The target is the S4 RNA-binding domain of tyrosine--tRNA ligase from Porphyromonas gingivalis.

Target sequence: ISLVDLLADATDIFPSKGELRKTVKAGGVSLNKEKVADAEQTVGEDDLLSDRYLLAQKGKKSYYLIIVE

Starting antibody Fv, numbered sequentially along each chain: VH: QVQLQESGAELVRPGASVKLSCKASGYTGTDVDDNWVKQRPGQGLEWIGNILEEGGKTNYNQKFKDKATLTVDKSSNTAYIQLSSPTSEDSAVYYCTRFYVADNYWGQGTTLTVSA VL: DIQLTQSPALMSASPGEKVTMTCSASSSDGFIYWYQQKPRSSPKPWIYLAFILSSGVPARFSGSGSGTSYSLTISSMEAEDAATYYCQQLKRRPDTFGGGTKLELK

Predicted complex (target, then binder):
């Protein structure tokens, strides 16, 4: 799944794909504590924490634990 | 606010299979992850495994794969742990836990005593 | 499996003292949770993601660390802080706990 689809479509962490892309460009998105440089990056099984979690950060204070099935 | 209510204390004989329950209230959607934790008297915490409520997918700590079976009943928002062939080593408090928005919630624990 | 070693296993502190306890991981982590447990009670989430205080946790608590070494610090001990503290890692299955640090009021 692409990061854009995950954070702006499959979840509602971002209200739109445009808002997500803006925030990534500003350096305000991290996945698993690593800053995201490309909003179009793919997220796969290699990214899962404990084979089931993803940690999204929006800015400095907002953390979302995504449970992946 | 998420609340997890576990079943009452159990006293069982060795070998008599037992099933403990954990009923959720508050947020009860199916996109949640229920975990179980064991604590023997005076000892630390052991992660048993988890179950994803939507698909029923389980992951077990290898130590418990032949002891514990995790299931869910979506219609009642209840998770279960079944312990096969209990021995005195299984006497412990069993906790259910659930993550919501990077924080987690714990039930009050169920004490299981396996008598000699 | 990632092993978590907590030290010390037992410690005591007087009111007002600074308390620091550690959680060492057998390999680099970063996804560390801390729990406070009092006798006859369930563990309570205390610090998640190594440094973020759970709701209701007093500001005198803090978490820190990186790589394999993590710490929980109480800037000024209070009587209610006497408890056992556990760390847990969520980076790799199984979701291992440390052995605990029991903190007593001196």
């Amino acid at each position: 799944i692409s990061l854009v689809d995950l954070l702006a479509d499959a979840t509602d962490i971002f209200p739109s794909k445009g808002e997500l892309r803006k925030t990534v460009k500003a350096g305000g998105v991290s996945l698993n504590k690593e800053k995201v440089a490309d909003a179009e990056q793919t997220v796969g099984e290699d990214d899962l924490l404990s084979d089931r979690y993803l940690l999204a950060q929006k800015g400095k204070k907002s953390y979302y634990l995504i449970i992946v099935e | 606010q998420v609340q997890l209510q576990e079943s009452g204390a159990e006293l069982v004989r060795p070998g008599a299979s037992v099933k403990l329950s954990c009923k959720a209230s508050g947020y009860t959607g199916t996109d949640v992850d229920d975990n179980w934790v064991k604590q023997r008297p005076g000892q630390g915490l052991e992660w048993i495994g988890n179950i994803l409520e939507e698909g029923g997918k389980t992951n077990y700590n290898q130590k418990f794969k032949d002891k514990a079976t995790l299931t869910v009943d979506k219609s009642s928002n209840t998770a279960y742990i079944q312990l096969s062939s209990p021995t005195s080593e299984d006497s412990a408090v069993y906790y259910c836990t659930r993550f919501y928005v990077a924080d987690n919630y714990w039930g009050q624990g169920t004490t299981l005593t396996v008598s000699a | 499996d990632i092993q978590l070693t907590q030290s010390p296993a037992l410690m005591s502190a007087s009111p007002g003292e600074k308390v620091t306890m550690t959680c060492s991981a057998s390999s680099s982590d970063g996804f560390i949770y801390w729990y406070q447990q009092k006798p006859r009670s369930s563990p309570k989430p205390w610090i998640y993601l190594a440094f973020i205080l759970s709701s209701g946790v007093p500001a005198r608590f803090s978490g820190s660390g990186s790589g394999t070494s993590y710490s929980l610090t109480i800037s000024s001990m209070e009587a209610e802080d006497a408890a056992t503290y556990y760390c847990q890692q969520l980076k790799r299955r199984p979701d291992t706990f440390g052995g605990g640090t029991k903190l007593e009021l001196k």

All structures and outcomes here are model predictions, not experimental measurements.

The first mutant swaps heavy F to Q at position 99 and V to N at 101, and is predicted to strengthen binding. The starting antibody has no reliable placement, but now CDR-H3 settles against the target's strands: heavy Q99 meets target Y53, L65 and I67, while heavy N101 grazes the latter two. This becomes the running best.

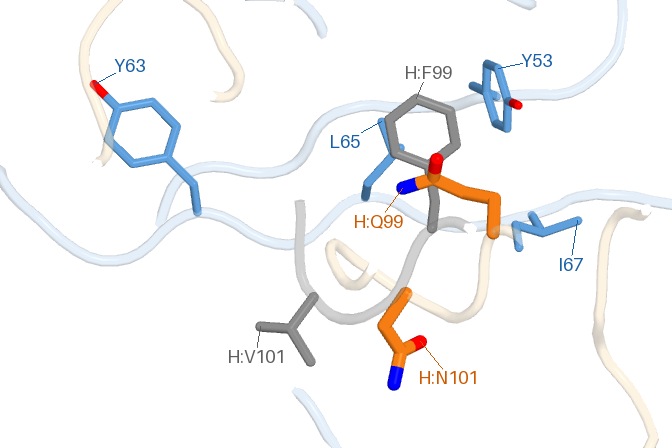
Heavy F99Q and V101N near target Y53, L65 and I67, with old side chains gray, new ones orange and target residues blue. The close-ups each come from a single predicted structure, whose polar contacts are dashed; the text counts only contacts that most of the models share.

With heavy N to E at position 35 and light K to H at 91, predicted affinity is far lower. Heavy N35 had hydrogen-bonded to target R52, and the light K91 backbone to target S50. The mutant cannot be placed reliably, and either swap could be responsible.

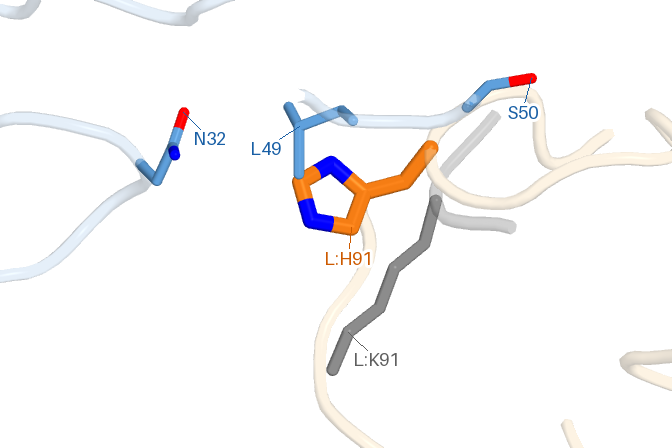
Light K91H, overlaid on the earlier pose, near target N32, L49 and S50.

Light L to I at position 49 and F to Y at 51 leave predicted affinity about level. Both CDR-L2 residues lose target Y63: light I49 keeps target L55, and light Y51 skims target K33. Those Y63 contacts seem dispensable, but the running best stays.

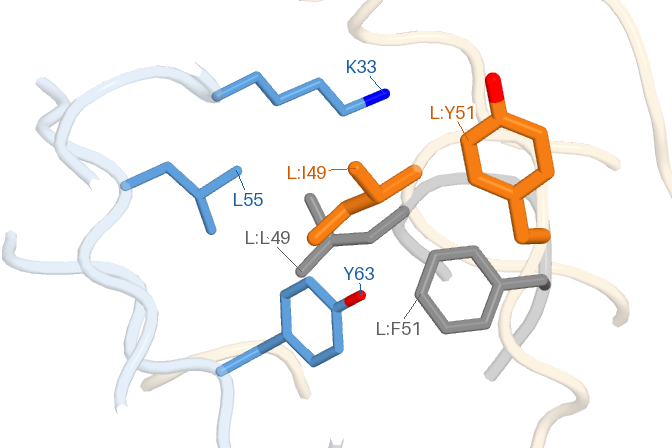
Light L49I and F51Y beside target K33, L55 and Y63.

Swapping heavy D to G at position 33 and G to T at 55 is expected to reduce affinity. Glycine removes a carboxylate that formed a salt bridge with target R52 and a hydrogen bond with target Y53. Heavy G55 had bonded to target E69 through its backbone. No dependable pose remains.

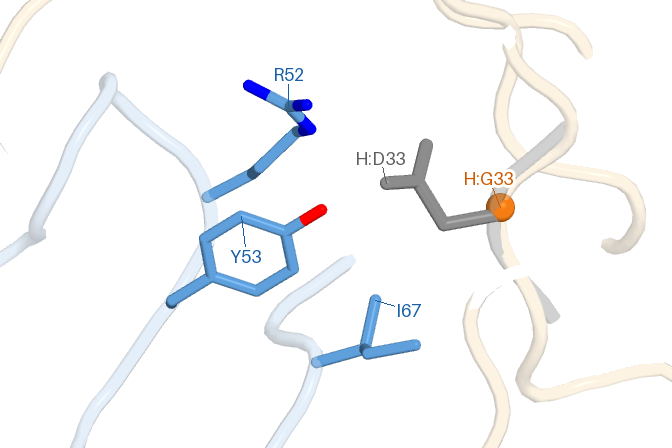
Heavy D33G with target R52, Y53 and I67.

Predicted affinity increases with heavy D to N at position 31 and G to S at 55. Heavy D31 only brushed target I67, whereas the asparagine, which can donate hydrogen bonds, engages its backbone. Heavy S55 keeps the backbone bond to target E69 and adds another. Either may help, and both enter the running best.

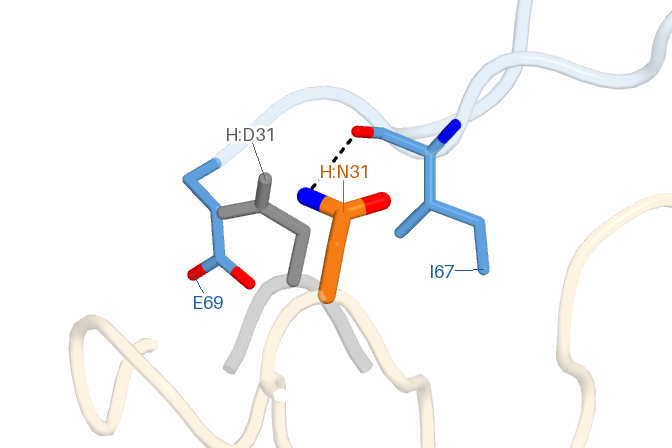
Heavy D31N near target I67 and E69.

Heavy D to L at position 33, with N to H at 101, is predicted to weaken binding greatly. The pose becomes uncertain. Heavy N101 had only a marginal contact, so the likelier cause is leucine's inability to replace aspartate's polar bonds to target R52 and Y53.

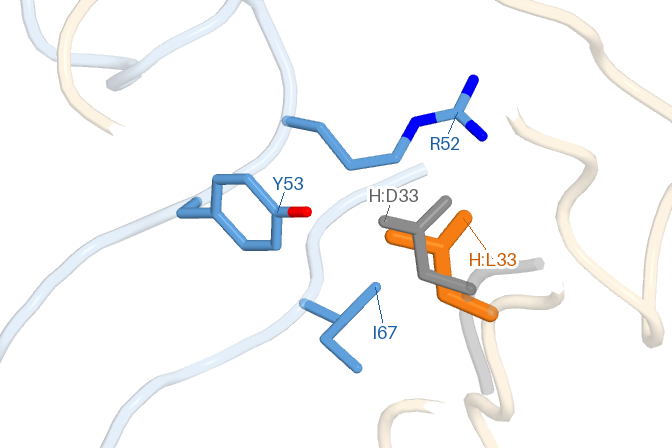
Heavy D33L against target R52, Y53 and I67.

A lone swap, heavy A to V at position 102, is expected to enhance affinity. Alanine just reached target L65, while valine rests against target Y63 and Y64. The added hydrophobic surface apparently outweighs contacts lost between heavy Q99 and target I67, and between light L90 and target Y53. The valine is carried forward.

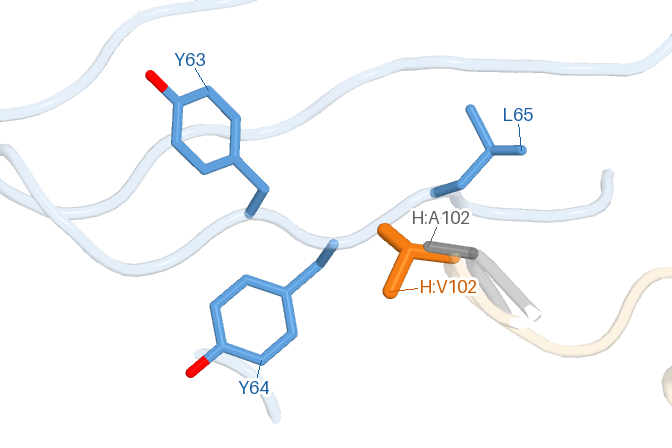
Heavy A102V beside target Y63, Y64 and L65.

Predicted affinity decreases sharply for heavy N to D at position 35, heavy V to F at 102 and light F to Y at 31. Locally, each looks attractive: heavy D35 forms a salt bridge with target R52, heavy F102 adds target L65, and light Y31 bonds to the backbone of target N32. However, heavy D33 loses its packing against target Y53, as does heavy S55 against target E69, perhaps reflecting a shifted fit.

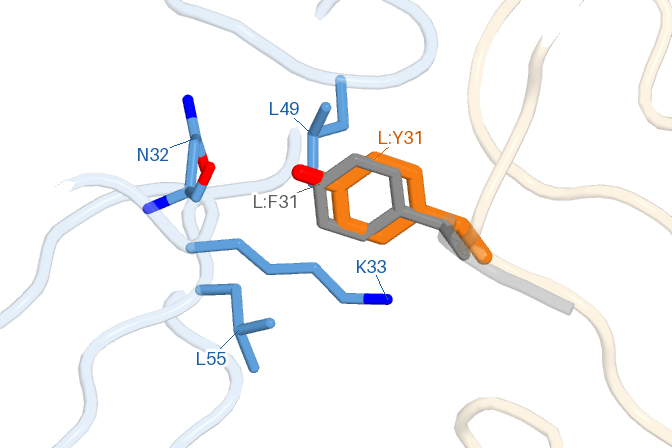
Light F31Y among target N32, K33, L49 and L55.

Light D to E at position 95 is predicted to impair binding. Glutamate keeps the hydrogen bond to target S50 and the salt bridge to target R52, and neighboring backbone bonds to S50 even appear. The contacts do not explain the loss; the longer side chain may be strained.

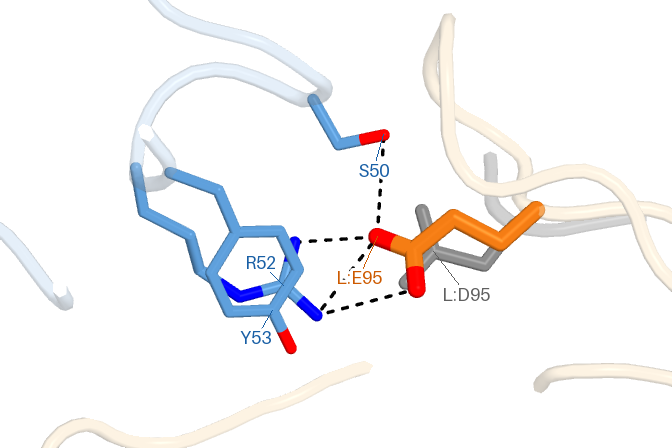
Light D95E near target S50, R52 and Y53.

For heavy D to S at position 33 with light K to S at 91, predicted affinity is much lower. Heavy S33 gives up target R52 and Y53, and light S91 loses the backbone bond to target S50. Heavy N35 and S55 shed hydrogen bonds too. Every replacement of heavy D33 has accompanied a loss, though always alongside another swap.

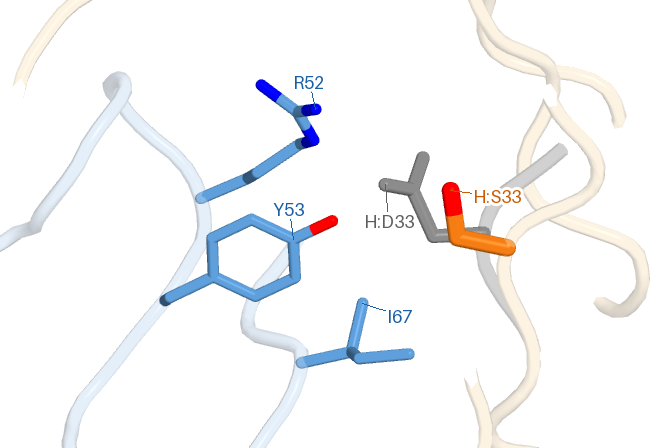
Heavy D33S with target R52, Y53 and I67.

Light L to Y at position 49 and I to T at 52 make little difference to predicted affinity. Light Y49 retains target L55 and Y63 and adds a backbone hydrogen bond with target K33, while the smaller light T52 nearly loses Y63. These effects may cancel, and neither swap is kept.

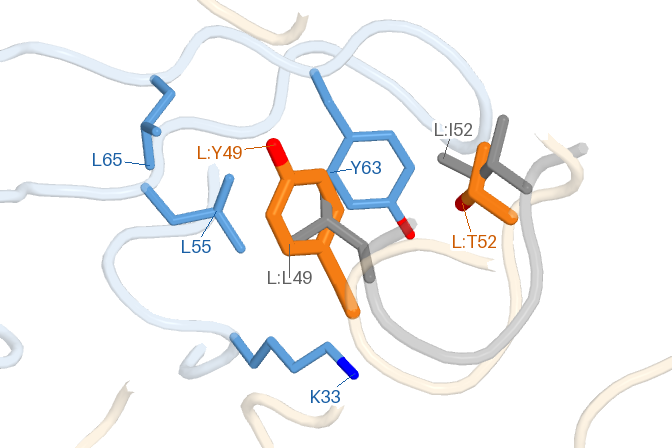
Light L49Y and I52T near target K33, L55, Y63 and L65.

Predicted affinity is essentially unchanged by light K to R at position 91. Arginine preserves the backbone bond to target S50 and adds contact with target L49. Either long, basic side chain appears acceptable, and the running best retains lysine.

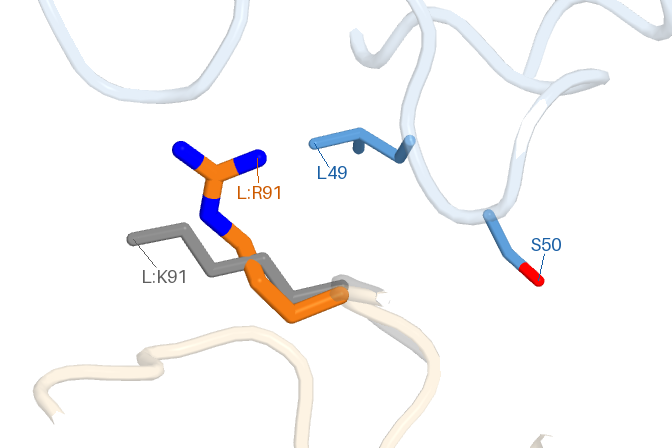
Light K91R beside target L49 and S50.

Heavy L to Q at position 52, with light L to F at 90, is expected to reduce affinity substantially. Heavy Q52 hydrogen-bonds to target R52 but loses leucine's contact with target E69, and light F90 remains peripheral. Despite gains elsewhere, heavy D33 loses packing against target Y53 and I67, and heavy N35 its bond to R52. Disturbing that cluster may be the cost.

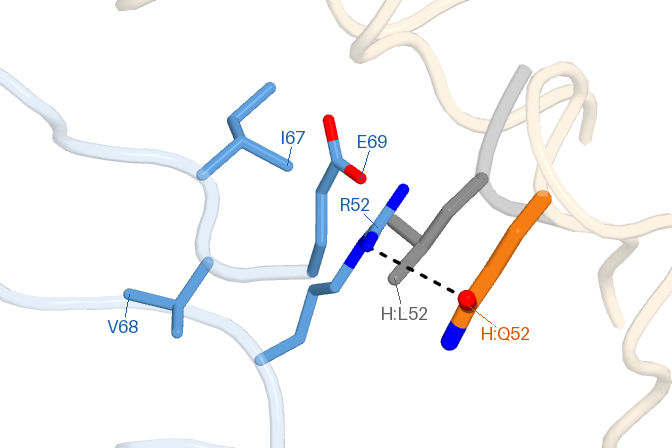
Heavy L52Q near target R52, I67, V68 and E69.

Light F to H at position 31 and L to I at 90 are predicted to weaken binding. Light I90 sits closer to target Y53, but the more polar light H31 loses target L55. Phenylalanine probably suits that hydrophobic patch better.

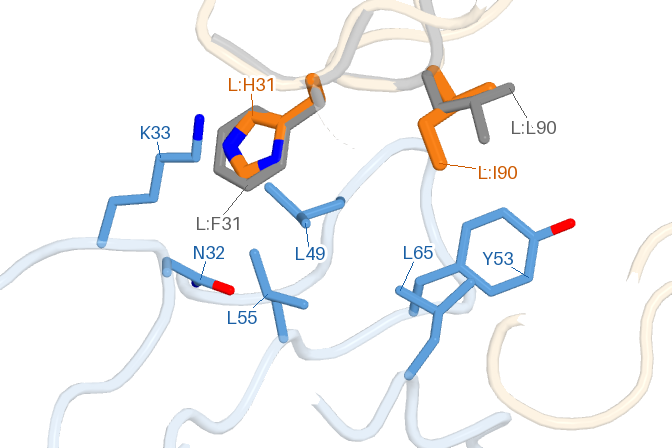
Light F31H and L90I near target N32, K33, L49, Y53 and L55.

Predicted affinity is higher with heavy N to K at position 35, light I to L at 52 and light R to L at 93. Heavy K35 trades a hydrogen bond with target R52 for one with target Y53, despite lying near R52's positive charge. Light L52 keeps target Y63. Light L93 exchanges a salt bridge to target D51 for packing against S50 and D51. Light L90 and R92 gain backbone bonds to S50, and heavy Q99 regains target I67. No swap can be credited alone, and all three are kept.

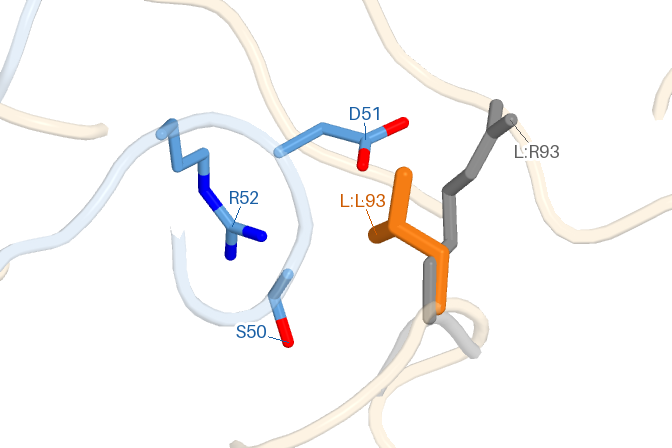
Light R93L beside target S50, D51 and R52.

This mutant is the overall best, with a confidently modelled interface and far higher predicted affinity than the start: VH: QVQLQESGAELVRPGASVKLSCKASGYTGTNVDDKWVKQRPGQGLEWIGNILEESGKTNYNQKFKDKATLTVDKSSNTAYIQLSSPTSEDSAVYYCTRQYNVDNYWGQGTTLTVSA VL: DIQLTQSPALMSASPGEKVTMTCSASSSDGFIYWYQQKPRSSPKPWIYLAFLLSSGVPARFSGSGSGTSYSLTISSMEAEDAATYYCQQLKRLPDTFGGGTKLELK

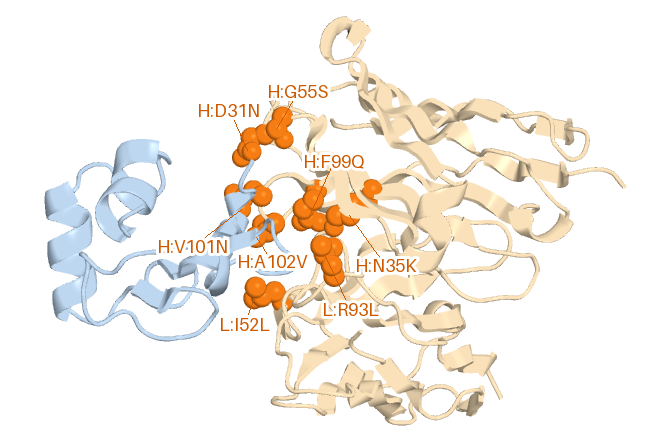
The final complex, with the target pale blue, the binder pale orange and side chains changed from the start as orange spheres.

The predictions favor aspartates at heavy 33 and light 95 around target R52, with heavy D33 and K35 bonding to target Y53. Target S50 takes backbone bonds from light 90 to 92, with lysine or arginine at 91. Heavy N31 and S55 supply small polar groups for the target's I67 backbone and E69, while heavy Q99 and N101 lie along target L65. Hydrophobic side chains suit the rest: heavy V102 against target Y63 and Y64, light F31 against target L49 and L55, and heavy L52 against target R52 and E69. CDR-L2 appears more forgiving.

The predictions argue against lengthening light D95 and, from combined swaps only, against replacing heavy D33, placing an acid at heavy 35 or making light 31 more polar. An extra salt bridge or hydrogen bond does not by itself mean higher predicted affinity.